The target was the bacterial transcription repressor NadR.

Target sequence: MRLSGEERRNNILEILAAASEPISGSKLSKELGVSRQVIVTDIALIKATHPDLVATNSGYILMHASNTRRVYKVRHTNEQIEDELSAIVDLGGSVQNVYVEHKVYGTITAPLQISSKRDIQNYLRDMRSGVSSPLSTITDGYHYHLIEARSEAILDEIEEALDKKGYLIETQKAPVIYEPKYYSNI

Starting minibinder sequence: MPVVEVVRAKKAEETPLEVLERLRGRLERAVEELGLPPLEEGRLQAFFEPDDDPDYVDVALIYFPPR

Here is the predicted structure of the unmutated complex.
Amino acid sequence: MRLSGEERRNNILEILAAASEPISGSKLSKELGVSRQVIVTDIALIKATHPDLVATNSGYILMHASNTRRVYKVRHTNEQIEDELSAIVDLGGSVQNVYVEHKVYGTITAPLQISSKRDIQNYLRDMRSGVSSPLSTITDGYHYHLIEARSEAILDEIEEALDKKGYLIETQKAPVIYEPKYYSNI
Amino acid sequence: MPVVEVVRAKKAEETPLEVLERLRGRLERAVEELGLPPLEEGRLQAFFEPDDDPDYVDVALIYFPPR
């Protein structure tokens, strides 16, 4: 059966809410019977109103309401990326994304999902090989991270650590997580 | 009603800004064909999404028309 765009996007949210693991765009494409490009379009539209939908290297997830999150605005050089990321993961933080504010394109967001030294090394290898470049170069080193941790105390420790290193500009409240299972009835 | 353009890009061949500029051109044409206000009158937002092939990225550019 073919679904309307709105019905399909609601199904995506339901699939993600029920999942215990990230779901790839290819898996969503196969399960919903639409092209990969349609899934990417749907994800972009959902993200506009559902900040809890995030991309990981393995696929899409809905961020769990029980975890705590904070946005960190930072500035540093490319040479300081490893030091920044190490400080965060060593304290128990997980870096979900990077985004920049661009005069023309607005918010430009890319996933990171960095929770370990291995993740940091994989990311740095991509940067060093020239396969990709950090978004922060677009904005002279200014960028934002959404960071997740088990507690507000850990987020406070991360804030202090980044401030002591001279990287921290400010922190902001994370977007509110909306749980899909509360959307209707019975 | 937002208008979205998407493309699959090879990371080694295009910088993030190069991909977005290409998408902006497509989005401008789509918006004109729909009779919506020019991109400068609304808001833009972009997402870089993972692809199954790590050499590629999927990029979406969204136009939100003025109210």

All structures and binding effects described here are model predictions, not experimental findings.

In round 1, with Phe47Tyr, the binder was expected to bind about as tightly as the starting design. On the binder's second strand, either ring lay against target Ala44, Lys47 and Thr109. The added hydroxyl found no hydrogen-bond partner on the target, and binder Gln45 lost contact with target Thr107. The starting design remained the current lead.

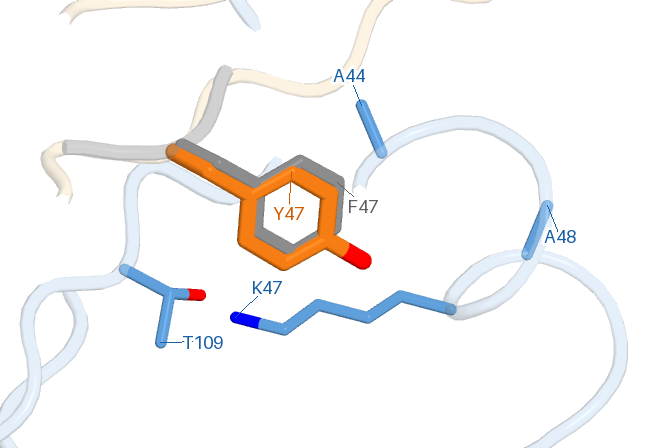
Phe47Tyr beside target Ala44, Lys47, Ala48 and Thr109, with the old side chain gray, the new one orange and target residues blue. In every panel, a dashed line is a polar contact in that particular model; only those that persist from model to model count as bonds in the text.

Round 2 tried Arg8Leu/Ile62Trp, and the prediction, in a word, was worse. On the binder's first strand, Arg8 had only grazed target Gln37, whereas leucine met target Val40. On the third strand, Ile62 had rested on target Ala44, and tryptophan extended to target Lys47 and Ala48 too. However, binder Pro2, Val4 and Pro16 lost their respective contacts with target Leu45, Thr41 and Leu135. The bulky indole may have shifted the binder, but neither replacement was tested alone. Both were dropped.

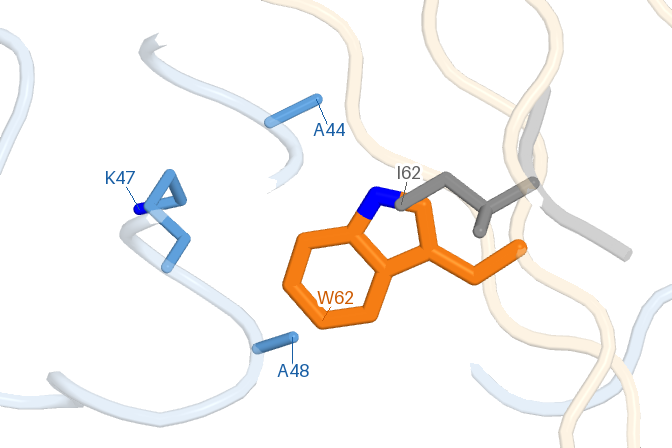
Ile62Trp with target Ala44, Lys47 and Ala48.

Once Val57Ser was in the sequence, in round 3, predicted affinity was essentially unchanged. This third-strand position made no consistent contact with the target as either valine or serine, which probably explained its tolerance of a polar side chain. Valine was kept.

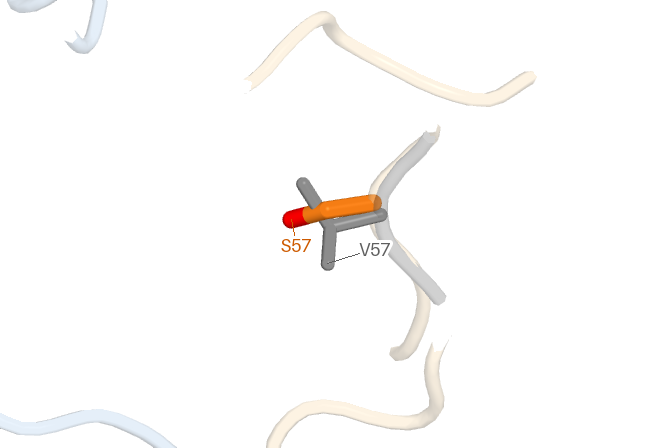
Val57Ser, with no target residue near enough to be drawn.

When Phe48Leu was made in round 4, modelled binding stayed put. Leucine preserved this second-strand residue's backbone hydrogen bond to target Thr109 and its contact with target Ala110, but no longer reached target Ile108. Binder Pro16 and Gln45 also parted from target Leu135 and Thr107, respectively. A smaller hydrophobic residue seemed sufficient while the backbone pairing held, but it was not adopted.

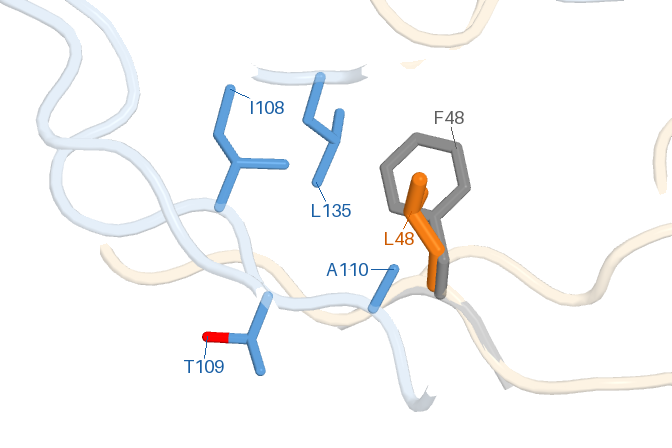
Phe48Leu among target Ile108, Thr109, Ala110 and Leu135.

In round 5, the Ala46Val variant was predicted to perform better than the current lead. Like alanine, valine at this second-strand position formed backbone hydrogen bonds with target Thr107 and Thr109 and touched target Ile108. Binder Phe47 gained a contact with target Ala48, while binder Gln45 lost its contact with target Thr107. Beta-branched residues favor strands, so valine plausibly steadied the pairing between the chains while offering Ile108 more nonpolar surface. This variant became the current lead.

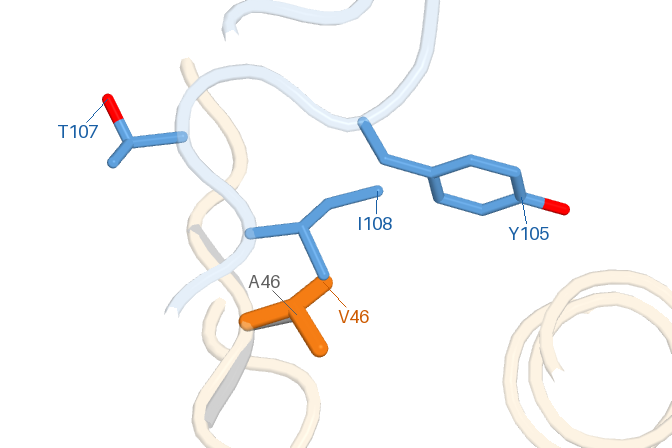
Ala46Val with target Tyr105, Thr107 and Ile108.

Round 6 repeated Phe47Tyr, now alongside Val46, and it was computed to be an affinity-reducing change. Tyrosine kept target Ala44, Lys47 and Thr109 but gave up the newly gained Ala48, and binder Glu49 lost a hydrogen bond to target Tyr60. Accommodating the hydroxyl may have disturbed that neighboring polar interaction. Phenylalanine stayed.

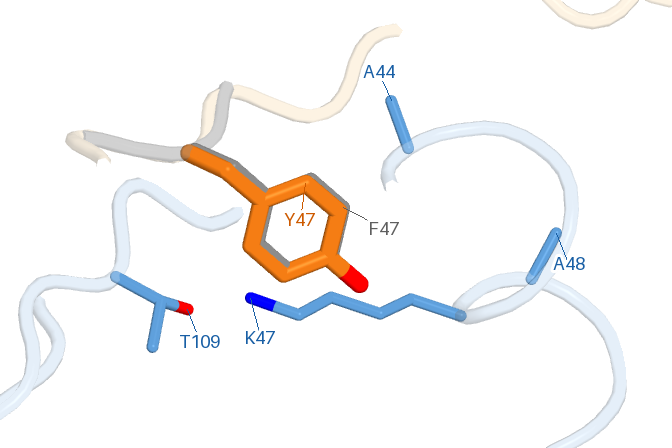
Phe47Tyr with target Ala44, Lys47, Ala48 and Thr109.

With Ile62Glu, in round 7, the binder was expected to bind less tightly than the current lead. Glutamate still touched target Ala44, but binder Phe47 came away from target Ala44 and Ala48, and the bond from binder Glu49 to target Tyr60 was lost again. A carboxylate is costly to strip of water, and probably suited this nonpolar face of the target helix poorly. Isoleucine was retained.

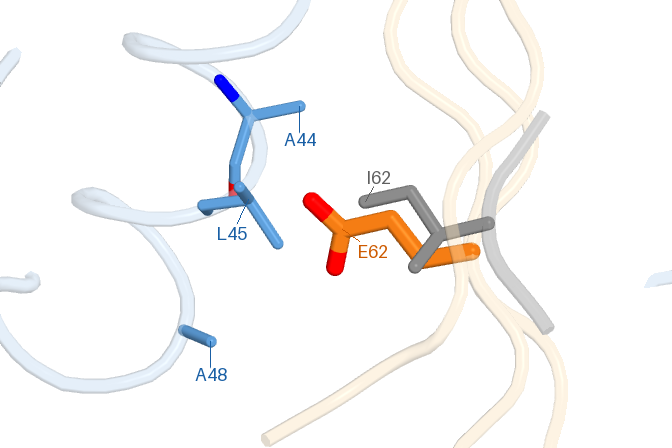
Ile62Glu facing target Ala44, Leu45 and Ala48.

Round 8 introduced Pro16Ile/Gln45Lys, and its predicted effect came down to one word: better. In the binder's first helix, Pro16 had contacted target Leu135, while isoleucine reached both Leu135 and Val131. On the second strand, Lys45 only brushed target Ala48, Tyr105 and Thr107, as glutamine had. Binder Phe48 also gained target Leu135, and binder Glu49 gained target Val40. Fuller coverage of the hydrophobic patch was a plausible cause, though the two replacements were not separated. Both were carried forward.

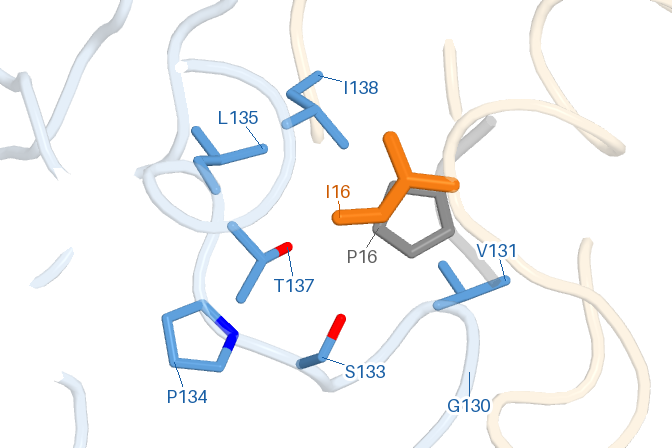
Pro16Ile near target Val131, Pro134, Leu135, Ile138 and their neighbors.

Once Leu61Met was added in round 9, computed affinity was higher. Both residues at this third-strand position made only glancing contact with target Tyr105. Elsewhere, binder Lys45 gained a hydrogen bond to the backbone of target Ala48, and the backbone of binder Val6 lost one to target Gln37. These contacts did not clearly explain the gain. Met61 joined the current lead.

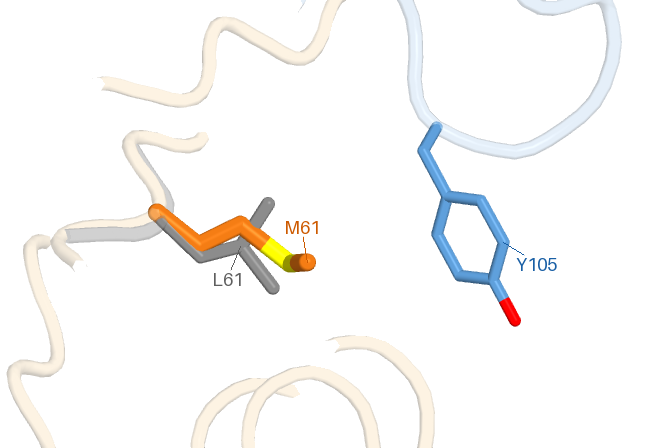
Leu61Met beside target Tyr105.

When Phe47Tyr was made on this background in round 10, predicted binding stayed about level. The ring again kept target Ala44, Lys47 and Thr109 and lost Ala48. Binder Val6 picked up target Gln37, while binder Lys11 lost a backbone hydrogen bond with target Val131. Unlike in round 6, binder Glu49 held its bond to target Tyr60, which may account for the milder result. The current lead stood.

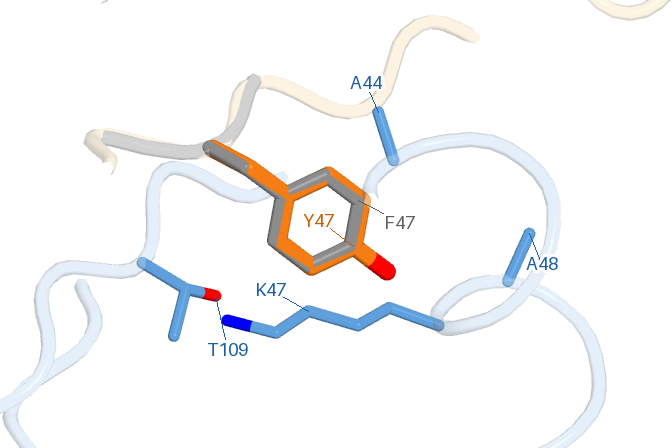
Phe47Tyr against target Ala44, Lys47, Ala48 and Thr109.

In round 11, the Leu17Phe/Glu49Leu variant was predicted to perform far worse than the current lead. In the binder's first helix, Leu17 had touched target Ile138, and phenylalanine added target His102 and Tyr105. On the second strand, Glu49 had formed a salt bridge with target Lys47, hydrogen-bonded to target Tyr60 and leaned on target Val40. Leucine did none of this and merely skimmed target Ile186. Binder Pro2 and Val4 also lost their hold on the target helix. Removing the carboxylate was a likely cause, although the larger ring could have contributed. Neither replacement was kept.

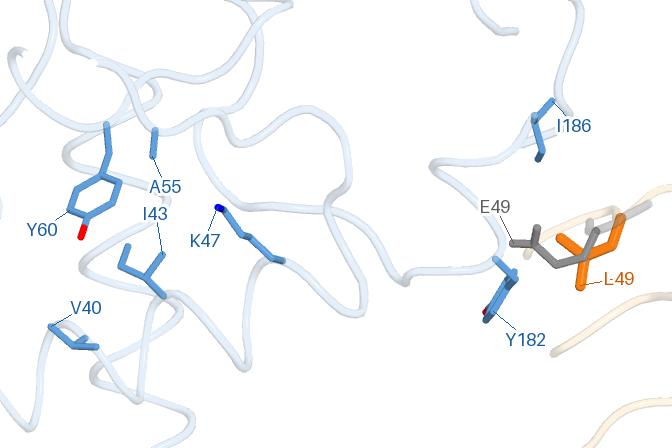
Glu49Leu with target residues including Val40, Lys47, Tyr60 and Ile186.

Leu20Arg, in round 12, was modelled as a strongly affinity-reducing change. Leu20, in the binder's first helix, had sat against the ring of target Tyr105. With arginine, the binder could not be placed reliably, so no new contacts could be read. A long, charged side chain presumably fitted badly where leucine had supplied compact hydrophobic packing. Leucine stayed.

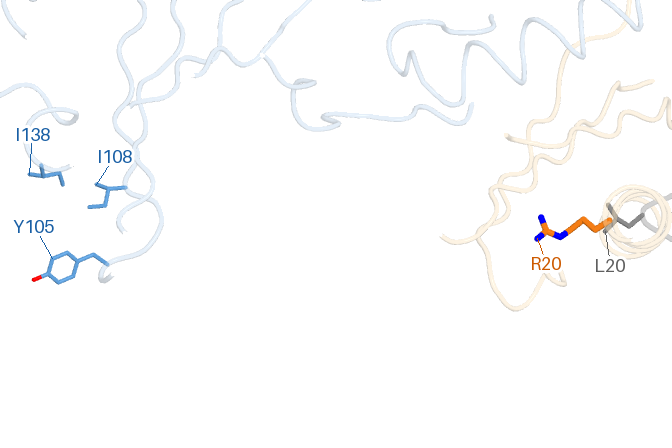
Leu20Arg near target Tyr105, Ile108 and Ile138.

With Ile16Ala/Val46Pro, in round 13, the binder was expected to bind far less tightly. Binder Ile16 had covered target Val131, Leu135 and Ile138, and binder Val46 had paired with target Thr107 and Thr109. The variant gave no trustworthy model of the complex. Alanine removes most of the hydrophobic side chain, and proline lacks the amide hydrogen used in strand pairing, so either could have been responsible. Both were discarded.

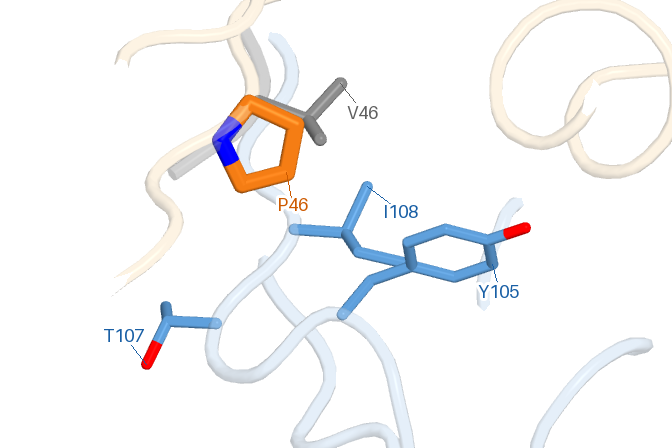
Val46Pro alongside target Tyr105, Thr107 and Ile108.

For Arg24Leu, in round 14, the one-word summary of the prediction was worse. Both side chains reached target Tyr105 from the binder's first helix, so the contacts alone did not explain the drop. Arginine may have offered the ring a cation-pi interaction that leucine could not, and it was retained.

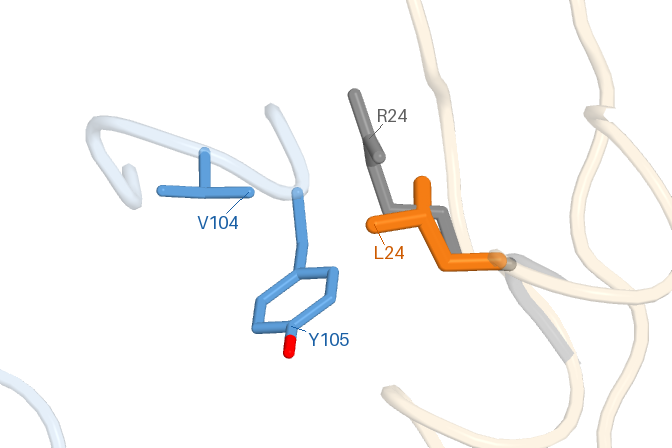
Arg24Leu next to target Val104 and Tyr105.

Once Leu20Gln/Glu49Gln was in the sequence, in round 15, predicted affinity was far lower. No dependable binding arrangement emerged. The pair put a polar amide where binder Leu20 had met target Tyr105, and removed the charge that binder Glu49 had presented to target Lys47. The result agreed with rounds 11 and 12 but could not be assigned to either position alone. The current lead was unchanged.

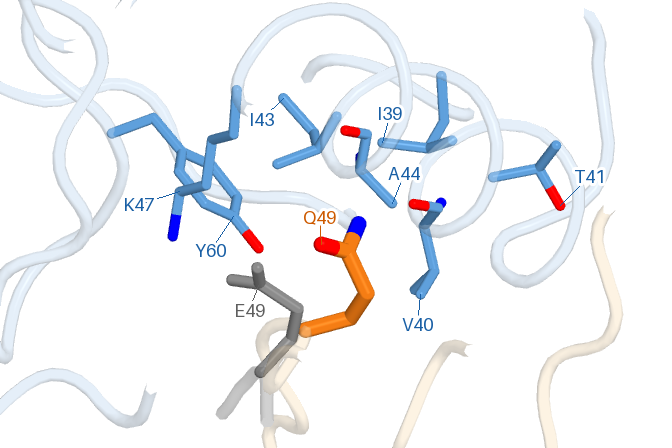
Glu49Gln, laid onto the earlier design's pose, with target residues including Val40, Ala44, Lys47 and Tyr60.

When Pro2Tyr was made in round 16, computed binding held about steady. In the binder's N-terminal loop, tyrosine kept proline's contact with target Leu45 and added a hydrogen bond to target Arg9. A bond near the chain end may have been worth little in competition with water. Proline was kept.

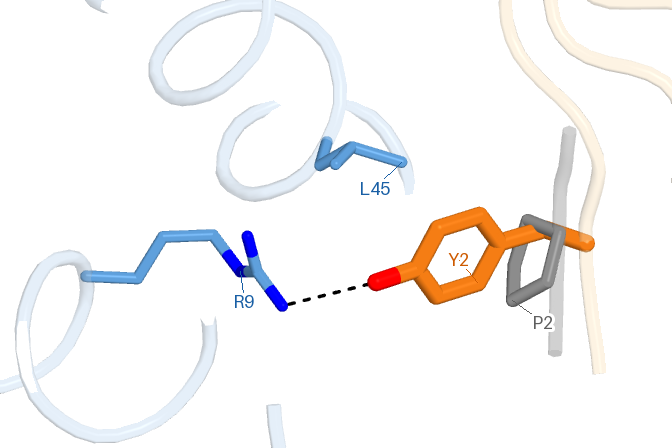
Pro2Tyr with target Arg9 and Leu45.

The best design overall was the one from round 9, carrying Pro16Ile/Gln45Lys/Ala46Val/Leu61Met. It was predicted to bind far better than the starting design, and its interface was modelled with confidence.

Final sequence: MPVVEVVRAKKAEETILEVLERLRGRLERAVEELGLPPLEEGRLKVFFEPDDDPDYVDVAMIYFPPR

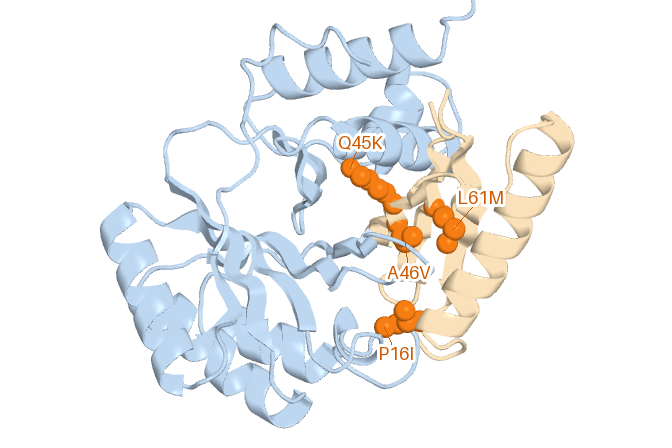
The final complex, with the target pale blue, the binder pale orange and side chains that differ from the start as orange spheres.

The predictions favored a binder whose second strand paired with target Thr107 and Thr109. On that strand they preferred valine to alanine at position 46, found no benefit in tyrosine over phenylalanine at 47, and accepted phenylalanine or leucine at 48. Glutamate at 49 complemented target Lys47 and Tyr60, although it was only ever replaced as part of a pair.

In the binder's first helix, they favored leucine at 20 and arginine at 24 against target Tyr105. Isoleucine at 16, introduced together with Lys45, covered target Val131, Leu135 and Ile138. On the third strand, they preferred methionine at 61 and a moderately sized hydrophobic residue at 62, facing target Ala44 and Leu45.

The predictions argued against arginine at binder position 20, leucine at 24 and glutamate at 62. Less directly, paired replacements cautioned against proline in the pairing strand, a very small residue at 16, a polar one at 20, an uncharged one at 49 and a bulky ring at 62.